Nanobody design against a bacterial cytidyltransferase-like domain-containing protein

Target sequence: MAKALVFGTFDVLHEGHKFFLTKAKELADELIAVVALDEYVEMIKKKKPVEDQYQRMENVRKTGIANEVVLSDKEIGTYIIVKEKNPDVIAFGYDQSELAEDFINWIKDNNLNIKTAVIDPFHPEQYKSSLLSK

Starting nanobody (VHH) sequence: EVQLVESGGGLVQAGGSLRLFCAASGFTVSSSHIAWLRQAPGKRREWVALIKSDGYTNYADSVKDRFTISRDNAKNTVSLQMNSLKPEDTAIYFCARTTPFFILLWGQGTQVTVSS

Predicted starting complex, target first:
């Protein structure tokens, strides 16, 4: 069964997050969502997320879109979650270009057979196209 | 080769200062998020300081106001000025290219030992 992996903070889950998860799910049979740890979000963004990591995980679980929701690695500098889950594809949001670039390099440097995909942001035009079909 | 190399570690008395350097090759520090992390014996690695590609900096509470991270784009280096050192600052210090989820590239580390 094909597996897809996505990364996100998923703070105060909204329609953009649900769209991202839905599109990532379409790439494979199973979707694993990796939720950023509070301490890394605070370090990078210089503020605490609105919801803690466990609440953010639960919110993602409640969408029913992802088959599995996990926290990112507790020890900095490991790829344990990626190695453990062994995905066929890693999907990135349009706003995750730095993460995507670094993963592409890591995959290449280690000769791994993992595909990458970039998911466009939510567009109102998708709803317009659906309505016009009627 | 894509790598990070740390230098400037050593033995220092409590209250003293050290400056660590991190030299990058194979990529540009100005377009990257670069962090210093440290690992004391028997402890997990922890964040110390961050400089983002846009120049924004952040520090762990334990080192705030004592440590300063800076970047030299011409030399493609990042440095950590460590003042008012305490014995609890004793650790192996690593520089790293980072995201919120992973460290994408590590240096080998440099030992800092602060004696009382």
């Amino acid at each position: 069964m094909a597996k897809a992996l996505v990364f996100g903070t998923f703070d105060v889950l909204h329609e953009g997050h649900k769209f991202f998860l839905t599109k990532a799910k379409e790439l494979a049979d199973e979707l694993i969502a990796v939720v950023a740890l509070d301490e890394y979000v605070e370090m990078i963004k210089k503020k605490k997320p609105v919801e803690d990591q466990y609440q953010r995980m639960e919110n993602v679980r409640k969408t029913g879109i992802a088959n599995e929701v996990v926290l990112s690695d507790k020890e900095i500098g490991t790829y344990i979650i990626v190695k453990e889950k062994n995905p066929d594809v890693i999907a990135f949001g349009y706003d995750q270009s730095e993460l995507a670039e670094d993963f592409i390099n890591w995959i290449k440097d280690n000769n791994l057979n993992i595909k990458t995909a970039v998911i466009d942001p939510f567009h109102p035009e998708q709803y317009k196209s659906s309505l016009l079909s009627k | 080769e894509v790598q990070l190399v740390e230098s400037g570690g050593g033995l220092v008395q409590a209250g003293g200062s050290l400056r660590l350097f991190c030299a990058a090759s194979g990529f540009t520090v100005s377009s990257s998020h670069i962090a210093w992390l440290r690992q004391a014996p028997g402890k997990r690695r922890e964040w110390v300081a961050l400089i983002k590609s846009d120049g924004y900096t952040n520090y762990a509470d334990s080192v705030k106001d004592r440590f300063t991270i800076s970047r030299d784009n011409a030399k493609n280096t990042v440095s950590l000025q460590m003042n008012s050192l305490k014995p609890e600052d004793t650790a192996i210090y690593f520089c790293a290219r980072t995201t919120p989820f992973f460290i994408l590239l590590w240096g080998q580390g440099t030992q800092v030992t602060v004696s009382s």

The site on the target takes in F7, G8 and T9, a largely helical stretch from A36 to K46, the loop from S72 to Y79, and Q96 with the helical residues E98, L99, D102, W106 and D109. Numbering runs sequentially along each chain and follows no antibody scheme. All structures, and the effects of all changes, are computed rather than measured. Each candidate is made from the running best, initially the starting nanobody, and compared with it.

The first candidate carries L50→Q in the binder's CDR2, a substitution predicted to reduce affinity for the target. It trades a hydrophobic side chain for a polar amide. Neither the starting design nor this candidate has a reliable pose on the target, so contacts cannot explain the loss. L50 stays.

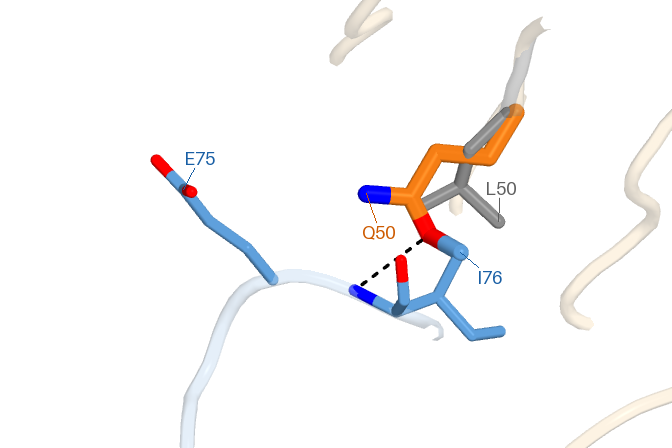
L50→Q near target E75 and I76, with the old binder laid onto the new pose, the old side chain in gray, the new one in orange and target residues in blue. Dashes in these pictures mark polar contacts in a single prediction; the text goes by what most predictions agree on, which may be fewer bonds.

Next is Y56→F, also in CDR2, and its computed effect is neutral for binding. The change keeps the aromatic ring and removes only its hydroxyl. With the binder's placement still uncertain, this says little about whether the hydroxyl has a partner, and the change is not kept.

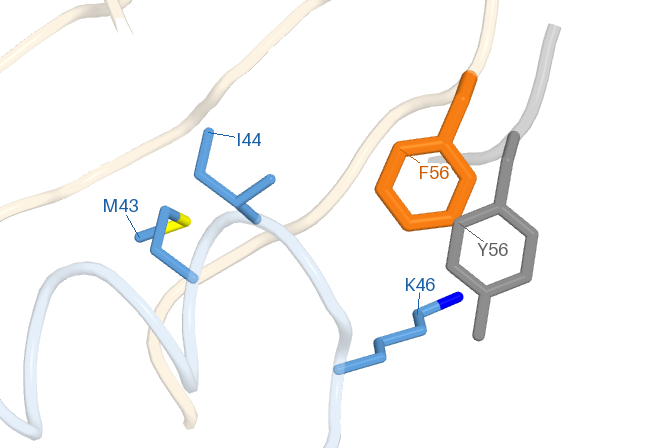
Binder change Y56→F with target M43, I44 and K46.

The predicted consequence of L50→W is weakened binding. Tryptophan keeps this CDR2 position hydrophobic but adds considerable bulk. Both a polar and a larger replacement have now fared worse than leucine, though there is no trustworthy pose to show why. Leucine is retained.

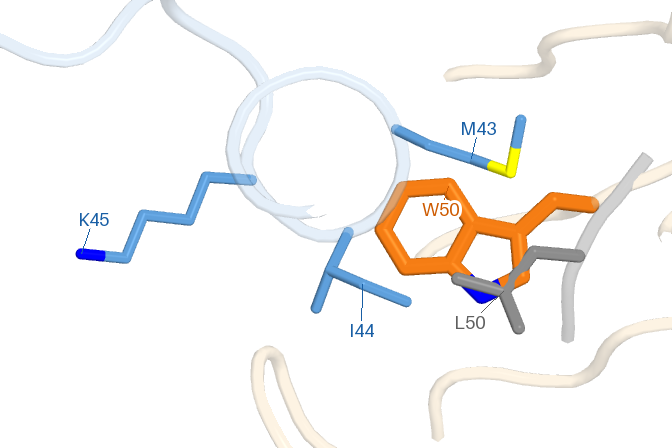
Binder change L50→W with target M43, I44 and K45.

What F101→N in the binder's CDR3 produces is weaker predicted binding. A large nonpolar ring gives way to a small amide, which may remove surface useful for burial against the target. Neither version docks with any certainty, so that remains a guess. F101 stays.

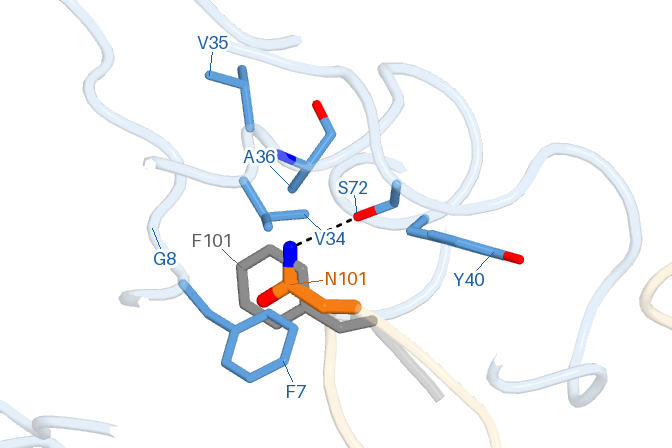
Binder change F101→N with target F7, G8, A36, Y40 and S72.

The R97→N substitution, at the start of CDR3, is predicted to be neutral with respect to affinity. It shortens the side chain and removes a positive charge. The binder has no settled position before or after, and the starting design remains the running best.

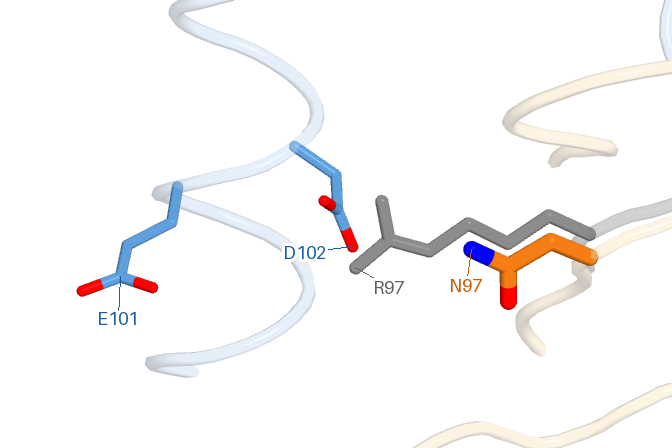
Binder change R97→N with target E101 and D102.

For F102→G in CDR3, the modelled effect on binding is neutral. Glycine removes the side chain altogether and gives the backbone more freedom. Losing this ring seems less costly than losing the neighboring one at binder position 101, but no dependable contacts account for the difference. The change is set aside.

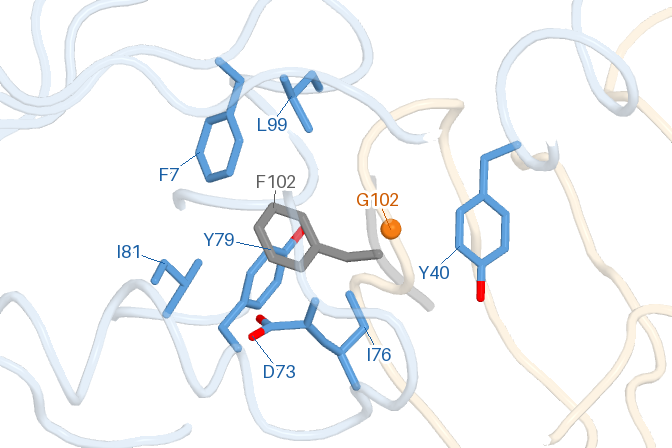
Binder change F102→G with target F7, Y40, D73, Y79 and I81.

The expected consequence of R97→Y is weakened binding. A stiff, uncharged ring replaces a flexible cation in CDR3. Asparagine also removed the charge and was tolerated, so ring shape may be the trouble here, although the pose is too uncertain to tell. R97 stays.

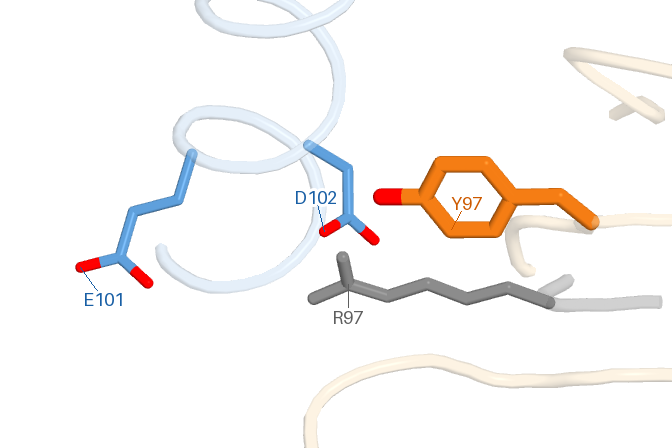
Binder change R97→Y with target E101 and D102.

What T99→N in CDR3 produces is tighter predicted binding. The binder now takes a defined pose, in which N99 only grazes target Y40, I44 and L99. Such light contact does not explain the gain by itself. One possibility is that exchanging β-branched threonine for asparagine, which tolerates a wider range of backbone shapes, lets the loop fit the site. This candidate becomes the running best.

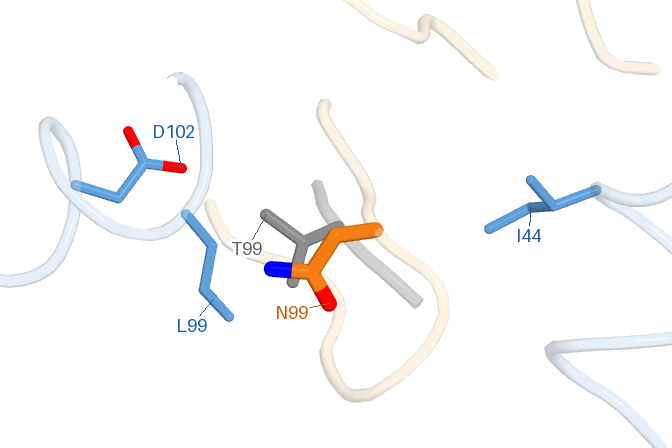
Binder change T99→N with target I44, L99 and D102.

The R97→Q substitution is predicted to reduce affinity for the target. In the running best, binder R97 forms a salt bridge with target D102. Glutamine is polar but cannot supply the charge, and with it the binder loses its defined pose. The salt bridge probably helps hold this arrangement together. That fits the neutral result for asparagine, which was tried when there was no settled pose to lose. R97 is kept.

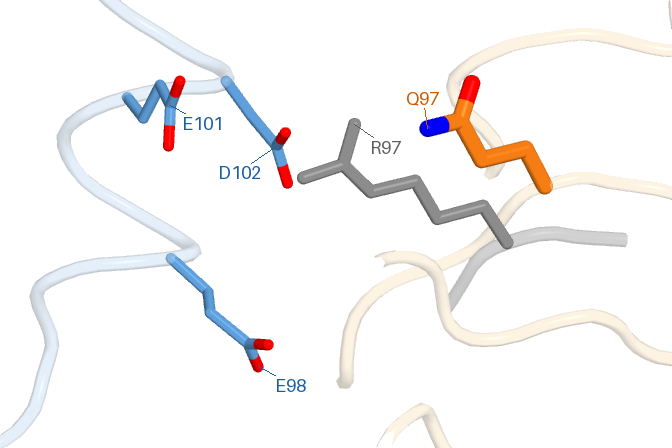
Binder change R97→Q with target E98, E101 and D102.

The next candidate pairs two CDR3 changes, P100→L/L104→S, and the computed effect is favorable for binding. Binder P100 rested against target I44 alone, whereas leucine reaches V41, I44 and K45, covering more of that helix's nonpolar surface. Binder L104 lay against the acidic target D102, an awkward partner for a hydrocarbon, and serine sits against target Y79 instead.

Elsewhere, the backbone of binder F101 gains a hydrogen bond to target S72, while binder H33 loses its packing against target E98. Either change could plausibly help, but they arrive together, so neither can be credited alone. Both are carried forward.

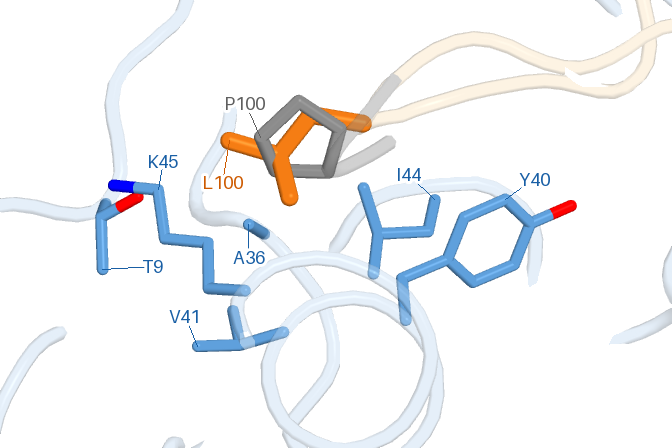
Binder change P100→L with target Y40, V41, I44 and K45.

The predicted consequence of F102→A is greatly strengthened binding. The CDR3 phenylalanine touched target F7, D73, Y79, I81, V82 and F103, and alanine keeps only Y79. Meanwhile, R45 in the binder's framework gains a salt bridge with target E39, along with packing against target K74 and a hydrogen bond to its backbone. Binder K52 leaves target I44, binder N99 no longer packs against target L99, and the hydrogen bond from binder F101 to target S72 disappears.

A reasonable inference is that the ring, for all its contacts, kept the binder from seating in a way that engages the framework. Glycine also removed the ring and brought no gain, but it is more flexible and was tried in a design without a defined pose. The alanine candidate becomes the running best.

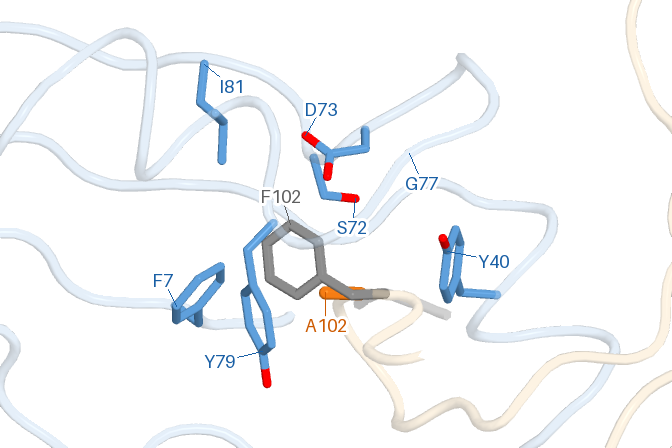
Binder change F102→A with target F7, Y40, D73, Y79 and I81.

What I103→V produces is essentially unaltered predicted binding. Either CDR3 side chain merely brushes target Y40, G77, T78 and Y79, so trimming one carbon probably costs little. Binder Q39 picks up contact with target I76, and binder R45 with target E75, without a clear benefit. The running best keeps I103.

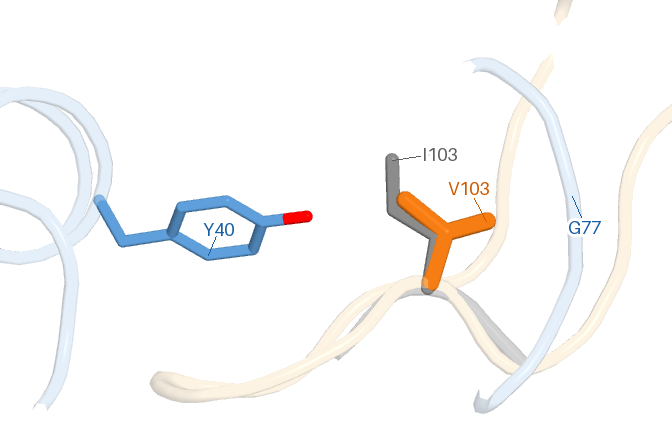
Binder change I103→V with target Y40 and G77.

The S104→A substitution is predicted to reduce affinity sharply. In the running best, this CDR3 serine lies against target Y79 and hydrogen-bonds to target D102. Alanine, lacking the hydroxyl, simply abuts D102. Binder R45 also loses its salt bridge with target E39 and its hold on target K74. New packing of binder L37 and I103 against target I76, and of binder N99 against target L99, does not compensate.

The hydroxyl appears both to satisfy the target's carboxylate and to keep the binder in register. Leucine, also nonpolar, lay against the same aspartate earlier, which is consistent with this reading. S104 stays.

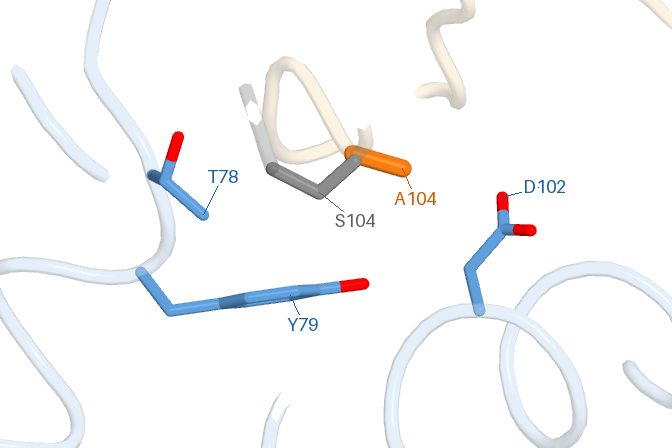
Binder change S104→A with target T78, Y79 and D102.

For Y56→L/F101→I, spanning CDR2 and CDR3, the modelled effect is unfavorable for binding. Binder Y56 leaned on target K46, while leucine finds no lasting partner. Isoleucine at 101 keeps the phenylalanine's contacts with target F7, G8, A36 and L99 and adds a backbone hydrogen bond to target S72. Binder H33 gains contact with target I44, and the backbone of binder T57 bonds to target K46. However, binder W47 comes away from target E39 and Y40, and binder N58 stops packing against target M43.

Lost packing along that helix may outweigh the new bonds, but the cost cannot be assigned to either change alone. Neither is carried forward.

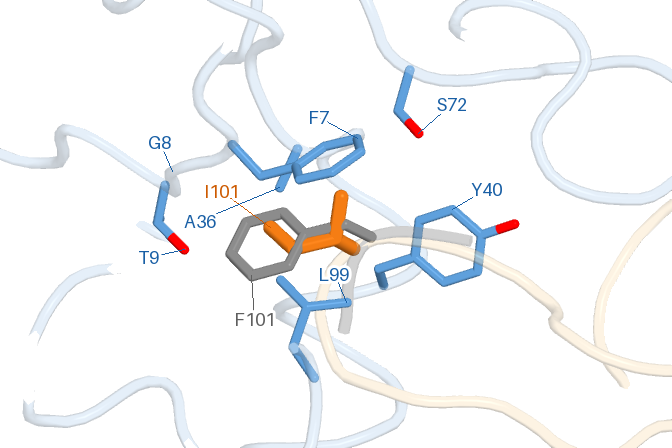
Binder change F101→I with target F7, G8, A36, S72 and L99.

The expected consequence of Y59→S is preserved binding. This CDR2 residue makes only glancing contact with target M43 as either tyrosine or serine, which suggests that it lies at the rim of the interface, where the ring contributes little. The running best is unchanged.

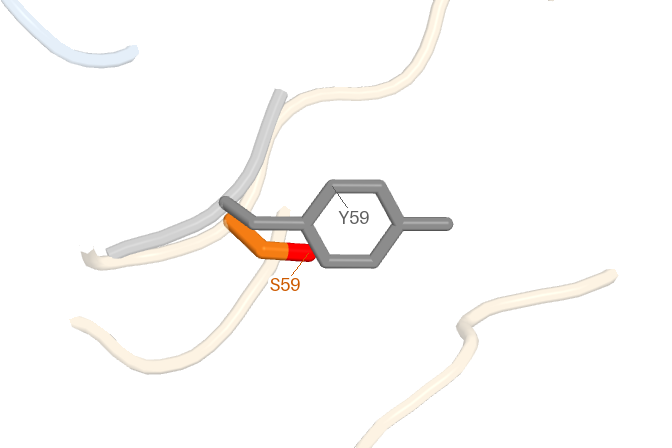
Binder change Y59→S, with no target residue near enough to be drawn.

The best design overall is T99→N/P100→L/F102→A/L104→S. It is predicted to bind far better than the starting nanobody, and its interface is modelled with confidence.

Final sequence: EVQLVESGGGLVQAGGSLRLFCAASGFTVSSSHIAWLRQAPGKRREWVALIKSDGYTNYADSVKDRFTISRDNAKNTVSLQMNSLKPEDTAIYFCARTNLFAISLWGQGTQVTVSS

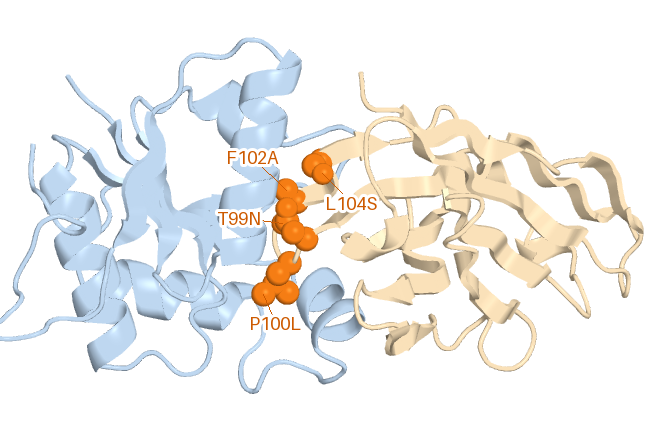
The whole final complex, with the target in pale blue, the binder in pale orange and the side chains that differ from the start as orange spheres.

The predictions favor a CDR3 that meets target D102 with polar groups: a positive charge from R97, and hydrogen bonds from N99 and S104. Target Y79 is engaged by the same loop, bonding to binder N99 and lying against binder A102 and S104. Beside this polar patch, the favored side chains are hydrophobic, with binder L100 against target Y40, V41, I44 and K45, and binder F101 against target F7, G8, A36 and L99. In this pose, binder position 102 does much better with alanine than with a bulky ring.

The modelled interface also extends well beyond CDR3. Binder R45 links target E39 to the backbone of target D73 and K74, while binder W47, L50, Y56 and N58 line the target from E39 to K46. Binder F94 and W106 cover the target loop around I76 and G77, binder H33 bonds to target E98, and binder V2 rests on target D109.

Binder positions 59 and 103 tolerate the smaller residues tried. The predictions argue against removing the hydroxyl at 104 or, once the pose is established, the charge at 97. They also disfavor replacing the rings at 56 and 101 together and, on the weaker evidence of designs without a reliable pose, glutamine or tryptophan at 50 and asparagine at 101.